# Designing a minibinder against an Actinomyces DUF4913 protein

The target is a DUF4913 domain-containing protein from Actinomyces, possibly a single domain of it.

Target sequence: MSTHTHAESTADAAENPPLQYQTVAEFVEDYIASVYNRPVTQHGTHWCPMWWYHAEAVEIFMGLWQSWEHMRVNDGPCWLVKWKTYYFYSLMREVTGPEGPFYGCSPREGHAEPEHPDGMPVEAAPVDVFTPRE

Its site is mostly helical, with aromatic and aliphatic side chains bordered by acidic ones. The binder has 79 residues and meets this surface with its second and third helices.

Starting binder sequence: RRIERQIAAVKRIEAELPPSDSEAREILSRLVKQLEFLKRRGRPDYAPHVLEAAARYLEKRGASDSLVRALRRAADIAQ

In silico complex, binder last:
């Protein structure tokens, strides 16, 4: 008896299944904000209501959204526990933590400009140091 | 280039805003900066999502339908 063959067919039900959330903004506003509702404190969770102002947050939320949609369809009935365990809590702690991109922002005061609004200062590397191999 | 057209569209929308609409003007100004950053990082594929996020925020705060539609049209600019 080979149930794994039919289970694979079920797991591959659609190449492009309908999305639950059509954009990362829907995902952040209608899912993350609801399920990660934490008190905002100086040494705990930080939040910016204009989260899209923060490139690091956008990248993290894009990844969280895309993996949520992918795993929902492809990873079987334990997908949500896996997604939360492997990605959600650790990435949310990073993005909302006191060393994350939302530090200095708050729901009441809104967005605060970071110390380096154009990114961490760098000096250009010498051109030949990182020449790619063919 | 799609993202360059998206940036230009947001700048035109910002220029057409009434002076009294200071919240929308601030949001559009920052949106331009974010889109320029995405262009520099080589991630233009994120631009429609950032544009939609701004549009949803303004819509929930009662911004005009014409402003929200203009931002969504900018998000949907074809390649």
């Amino acid at each position: 008896m080979s149930t794994h063959t039919h289970a694979e067919s079920t797991a591959d039900a659609a190449e492009n299944p309908p999305l639950q959330y059509q954009t990362v903004a829907e995902f952040v506003e209608d899912y993350i904000a609801s399920v990660y509702n934490r008190p905002v404190t100086q040494h705990g969770t930080h939040w910016c209501p204009m989260w899209w102002y923060h490139a690091e947050a956008v990248e993290i939320f894009m990844g969280l959204w895309q993996s949520w949609e992918h795993m929902r369809v492809n990873d079987g009935p334990c997908w949500l526990v896996k997604w939360k365990t492997y990605y959600f809590y650790s990435l949310m702690r990073e993005v909302t933590g006191p060393e994350g991109p939302f530090y200095g922002c708050s729901p009441r005061e809104g967005h605060a400009e970071p110390e380096h609004p154009d990114g961490m200062p760098v000096e250009a590397a010498p051109v030949d140091v990182f020449t790619p191999r063919e | 280039r799609r993202i360059e057209r998206q940036i230009a569209a947001v700048k035109r929308i910002e220029a057409e805003l009434p002076p009294s609409d200071s919240e929308a003007r601030e949001i559009l100004s920052r949106l331009v900066k974010q889109l320029e950053f995405l262009k520099r990082r080589g991630r233009p594929d994120y631009a429609p999502h950032v544009l939609e996020a701004a549009a949803r925020y303004l819509e929930k705060r009662g911004a005009s339908d014409s402003l929200v539609r203009a931002l969504r049209r900018a998000a949907d600019i074809a390649q």

All structures here are computed, and every statement about binding rests on a prediction of the interface, not a measurement. Each mutant is made from and compared with the baseline, the best design so far. Substitutions always refer to the binder.

1. R56A is predicted to weaken binding greatly. On binder helix 3, Arg56 lies against target Ala25 and Glu26 and forms salt bridges with Glu29 and Asp30. Alanine only grazes Glu29, so the cost probably reflects lost reach and charge pairing at this acidic patch.

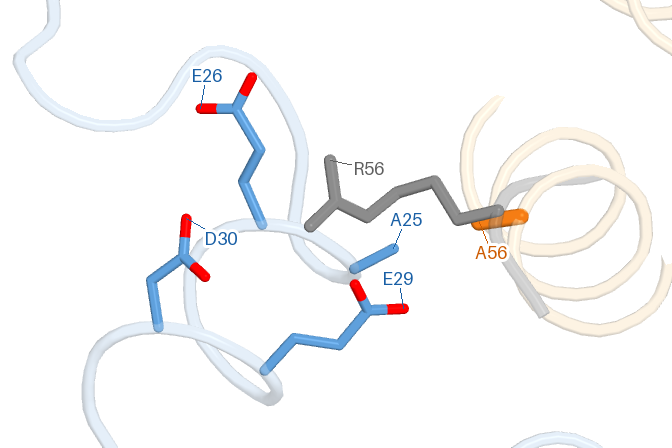
R56A beside target Ala25, Glu26, Glu29 and Asp30, with the old side chain gray, the new one orange and target residues blue. Dashes in these pictures mark polar contacts in a single prediction; the text follows the consensus of the predictions, so the two can differ.

2. A54F ranks far worse. Binder Ala54, on helix 3, makes only marginal contact with target Trp52. A phenyl ring may be too bulky here, but the mutant cannot be placed reliably enough to tell.

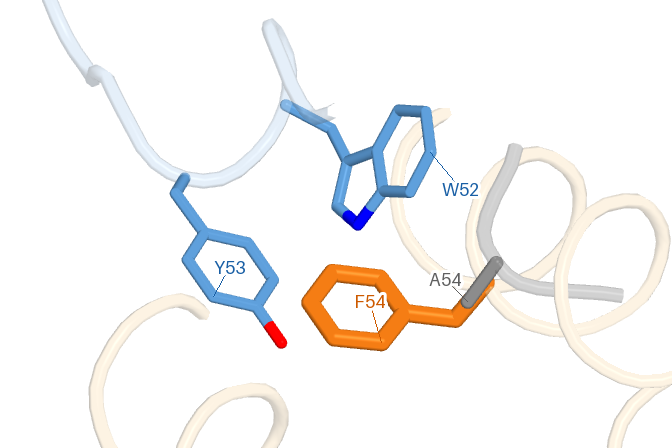
A54F with target Trp52 and Tyr53.

3. F37Y/K60R is expected to help and becomes the baseline. On helix 2, Tyr37 rests on target Ala55 as phenylalanine did, and on helix 3, Arg60 preserves the salt bridge to target Glu29. Binder Gln34 gains packing on target Trp52, while binder Arg30 loses a hydrogen bond to target His111. Neither conservative substitution can be singled out for credit.

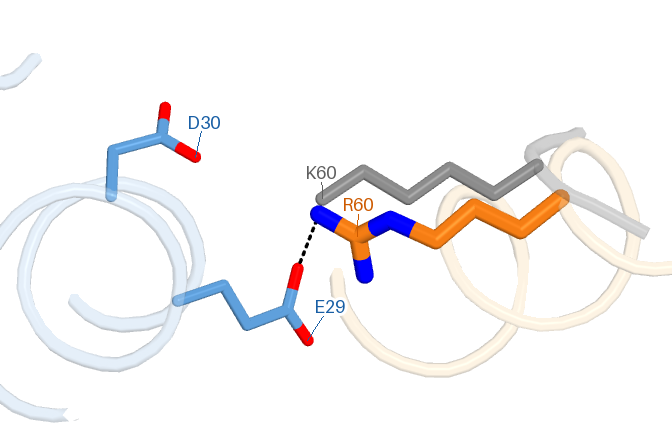
K60R with target Glu29 and Asp30.

4. Y46L/A54M is predicted to bind worse. On helix 3, Leu46 retains tyrosine's contacts with target Val58 and Met62 but not Glu59, and Met54 reaches target Trp52 and Tyr53. Helix 2 contacts also shift: binder Arg30 loses its salt bridge to target Glu113, while binder Arg40 gains one to target Asp118. Either the lost ring or the added bulk could be responsible.

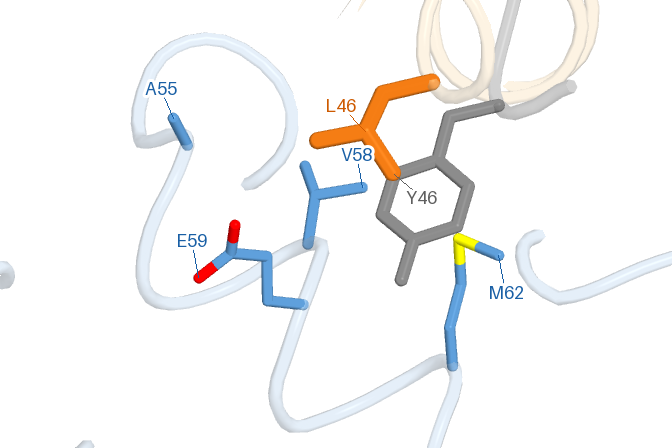
Y46L with target Ala55, Val58, Glu59 and Met62.

5. Q34A/Q79N is expected to hurt badly. Gln34, on helix 2, hydrogen-bonds to the backbone of target Trp52 and packs against Trp52 and Tyr53, whereas alanine scarcely reaches Trp52. Binder loop position 79 has no lasting target contact in either form, making Q34A the likelier cause.

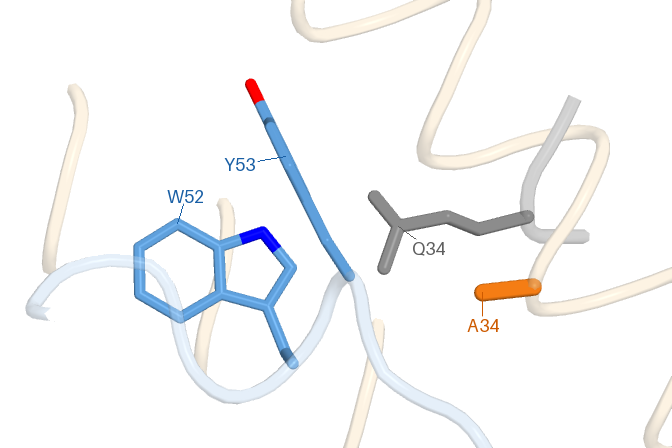
Q34A with target Trp52 and Tyr53.

6. I27E/R60K ranks far below the baseline. On helix 2, Ile27 only brushes target Tyr53, while Glu27 packs against it and forms hydrogen bonds. Binder Lys60 still pairs with target Glu29. These contacts do not explain the drop, though stripping water from a carboxylate near aromatic residues could be costly.

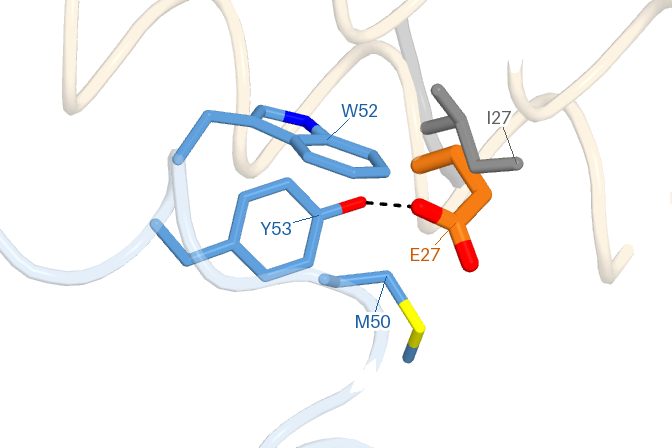
I27E with target Met50, Trp52 and Tyr53.

7. A75E is predicted to strengthen binding and is carried forward. Ala75, on helix 4, has no persistent target contact, and glutamate just grazes target Thr23. Binder Gln34 also loses its packing on target Trp52, so the contacts offer no clear reason for the gain.

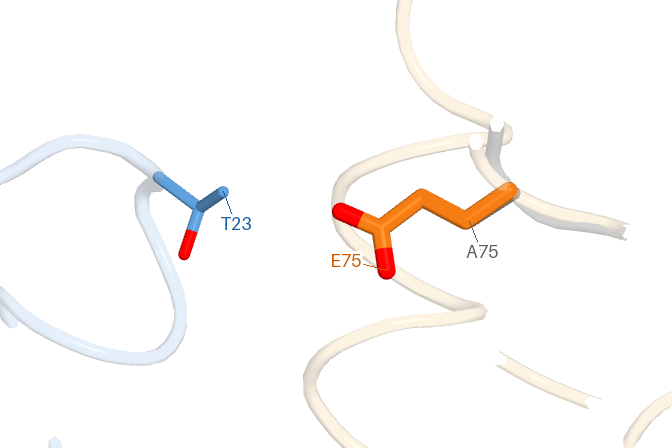
A75E with target Thr23.

8. A53G ranks worse. Binder Ala53, on helix 3, nestles against target Trp51 and Trp52, which glycine hardly touches. The salt bridge from binder Arg41 to target Glu59 disappears too. Removing the methyl group probably loosens a close fit, and glycine also tends to destabilize helices.

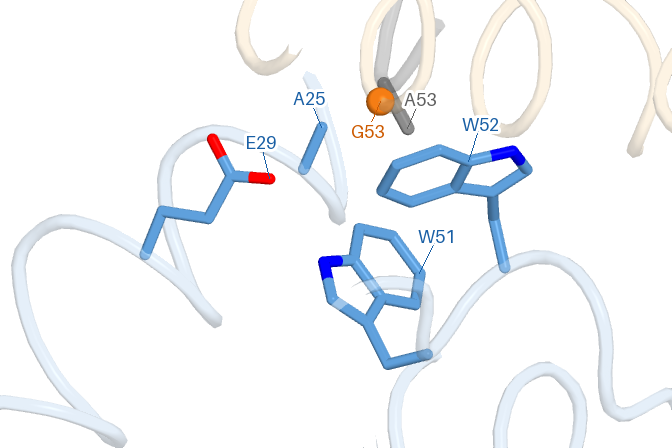
A53G with target Ala25, Glu29, Trp51 and Trp52.

9. Q34A, now alone, is predicted to bind far worse. Alanine cannot reproduce glutamine's side-chain hydrogen bond to the backbone of target Trp52. This substitution is therefore enough for a large predicted loss without any change at binder position 79.

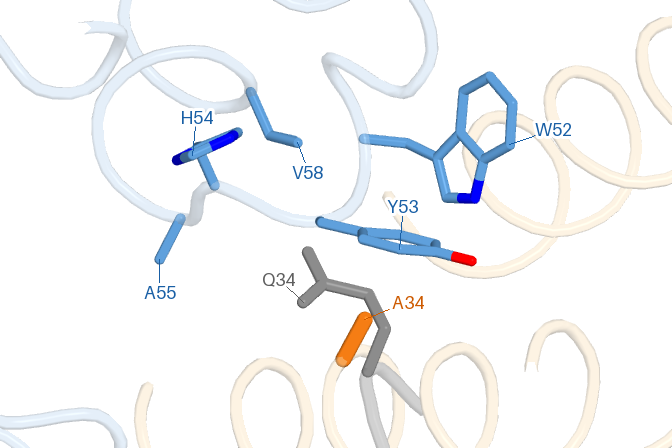
Q34A with target Trp52, Tyr53, His54, Ala55 and Val58.

10. R30K/Y37A ranks better and becomes the baseline. On helix 2, Lys30 keeps arginine's packing on target Tyr53 and its salt bridge to Glu113, while binder Ala37 gives up contact with target Ala55. Binder Ile27 and Gln34 gain packing on target Met50 and Trp52, respectively. Smaller side chains may let the helix settle more snugly, though their separate effects are unknown.

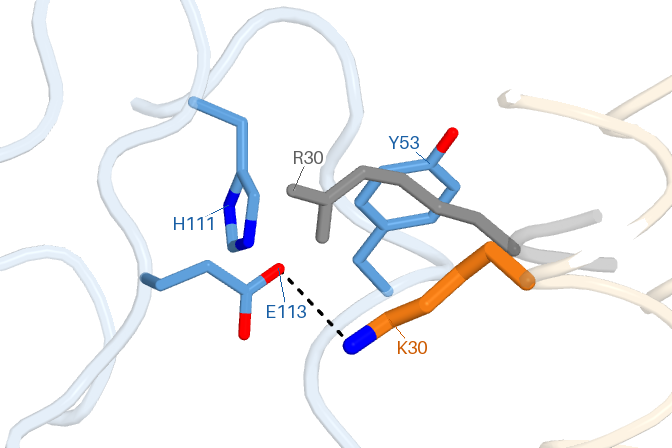
R30K with target Tyr53, His111 and Glu113.

11. H49Q/E75M is expected to hurt. On helix 3, Gln49 keeps histidine's contacts with target Thr23, Val24, Met62 and Trp65, including a hydrogen bond to the Val24 backbone. Binder Met75 loses glutamate's faint contact with target Thr23. The ring may fit better than an amide, or losing Glu75 may matter, but such similar contacts leave the cause open.

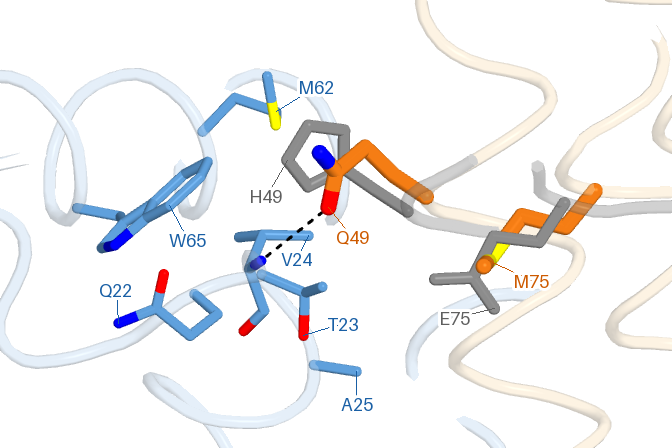
H49Q/E75M with target Thr23, Val24, Met62 and Trp65.

12. R41F/A53S is predicted to weaken binding sharply. On helix 2, Phe41 trades the salt bridge with target Glu59 for packing on Ala55. Binder Ser53 still meets target Trp51 and Trp52, but binder His49 loses its target Thr23 contact and Val24 hydrogen bond. Both the missing charge and a hydroxyl in a tight nonpolar spot are plausible causes.

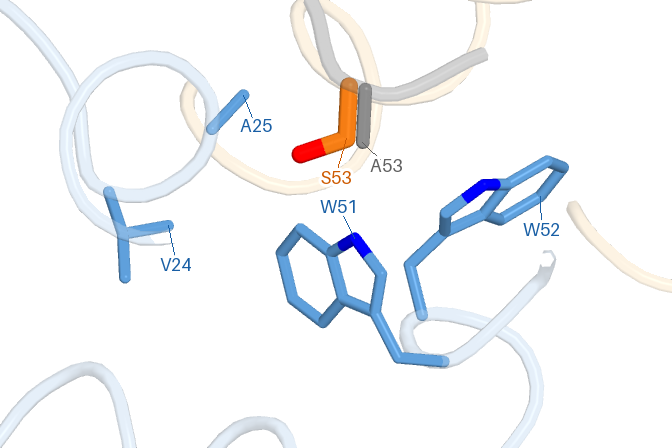
A53S with target Val24, Ala25, Trp51 and Trp52.

13. Q34F/R56Q ranks far worse. Binder Phe34 lies against target Tyr53, His54 and Ala55 but cannot hydrogen-bond to the Trp52 backbone. Binder Gln56 replaces the salt bridges with hydrogen bonds to target Glu29 and the backbone of Ala25 and Glu26. Binder Lys30 and His49 lose contacts as well, and the new interactions apparently fail to compensate.

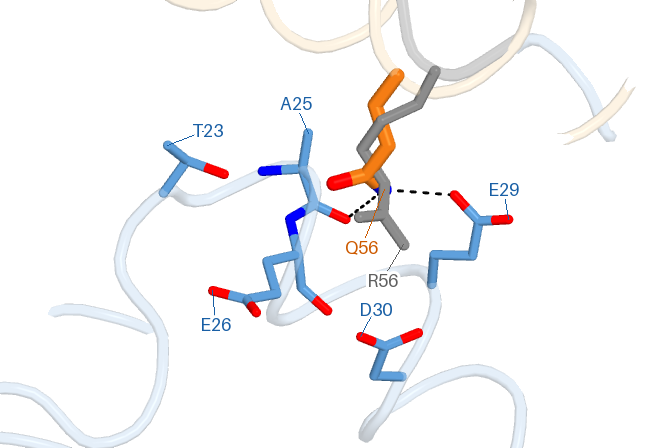
R56Q with target Ala25, Glu26, Glu29 and Asp30.

14. Q34Y is expected to hurt greatly. Tyrosine rests on target Ala55, abandoning glutamine's hydrogen bond to Trp52 and its packing on Trp52 and Tyr53. Since small and aromatic replacements both fare poorly, glutamine's length and amide group probably matter more than bulk.

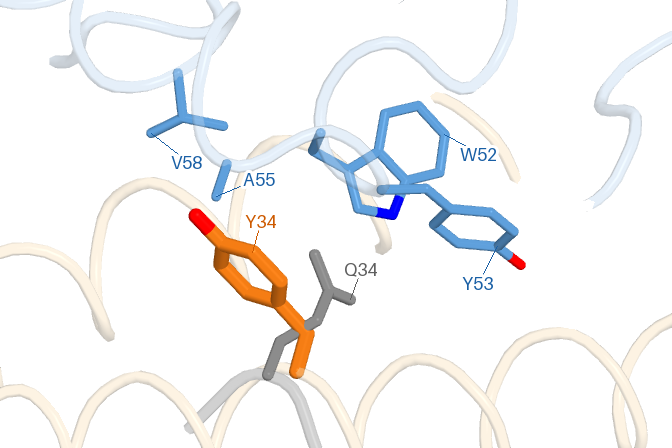
Q34Y with target Trp52, Tyr53, Ala55 and Val58.

15. I27W/K30S is predicted to bind much worse. Binder Trp27 keeps contact with target Met50, adding packing on Trp52 and a backbone hydrogen bond with Tyr53. Binder Ser30 still touches target Tyr53 but loses the Glu113 salt bridge, and binder His49 loses its hydrogen bond to target Val24. Lost charge pairing, displacement by the large indole, or both may outweigh the added contacts.

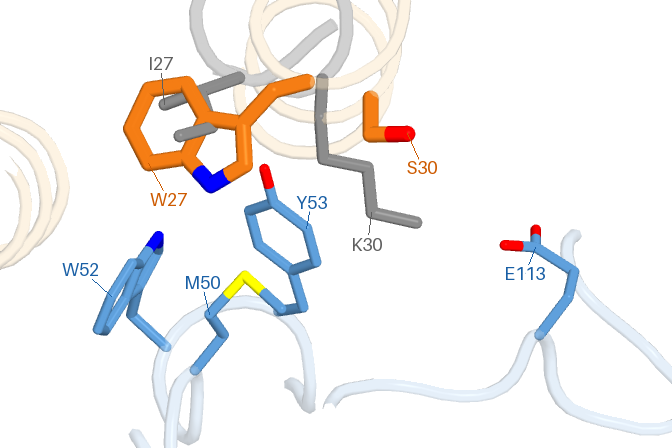
I27W/K30S with target Met50, Trp52, Tyr53 and Glu113.

16. H49V is predicted to weaken binding. Histidine spans target Thr23, Val24, Met62 and Trp65, whereas valine reaches only Val24 and makes no hydrogen bond. Binder Tyr46 also loses contact with target Met62. A short, branched side chain seems unable to fill this space.

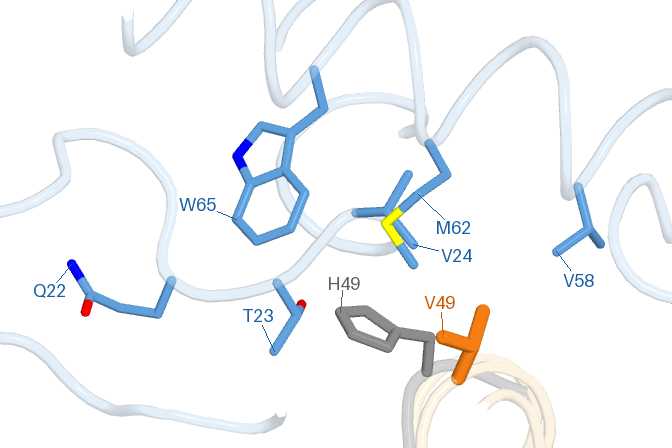
H49V with target Thr23, Val24, Met62 and Trp65.

17. A53Q ranks far below the baseline. The mutant has no dependable modelled placement, so its contacts are unknown. Glutamine probably overfills the space against target Trp51 and Trp52, which, together with the glycine result, suggests room for about a methyl group.

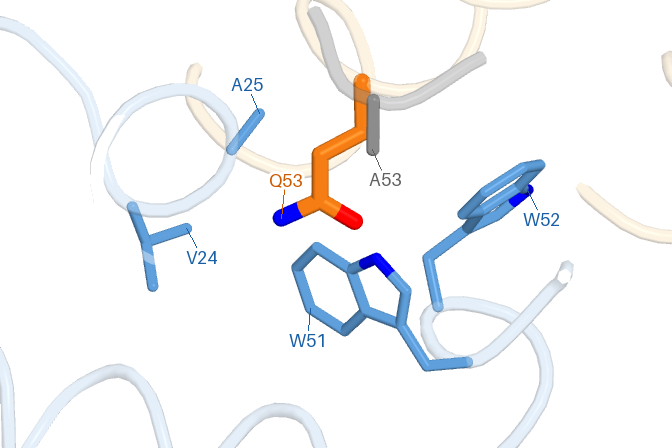
A53Q with target Val24, Ala25, Trp51 and Trp52.

The best design overall is mutant 10, which carries R30K/F37A/K60R/A75E relative to the start. It is predicted to bind far better than the starting binder, and its interface is modelled with confidence.

Final binder sequence: RRIERQIAAVKRIEAELPPSDSEAREILSKLVKQLEALKRRGRPDYAPHVLEAAARYLERRGASDSLVRALRRAEDIAQ

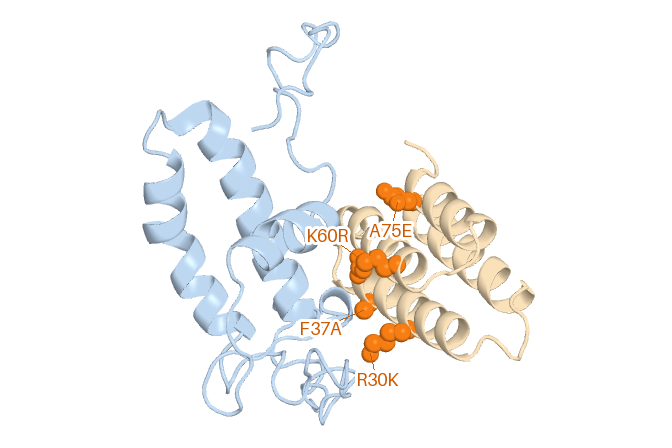
The final complex, with the target pale blue, the binder pale orange and side chains that differ from the start as orange spheres.

Against this target, the predictions favor a close fit around its Trp51, Trp52 and Tyr53. The clearest preferences there are binder Gln34, whose amide reaches the target backbone, and a small alanine at binder position 53, with another at 54. Binder His49 supplies a ring and a hydrogen bond near target Val24. Binder Tyr46 covers target Val58 and Met62, and binder Ile27 and Tyr57 cover target Met50, though no mutant isolates these hydrophobic contributions.

Around that core, the predictions favor positive side chains facing the target's acids. Binder Arg56, paired with target Glu29 and Asp30, has the most direct support, while binder Lys30, Arg41 and Arg60 meet target Glu113, Glu59 and Glu29, respectively. Binder position 37 needs no ring, and glutamate is favored over alanine at 75 for unclear reasons. The predictions disfavor replacing binder Gln34, shortening His49, putting glycine at 53 or bulk at 53 or 54, and exchanging salt bridges for neutral contacts.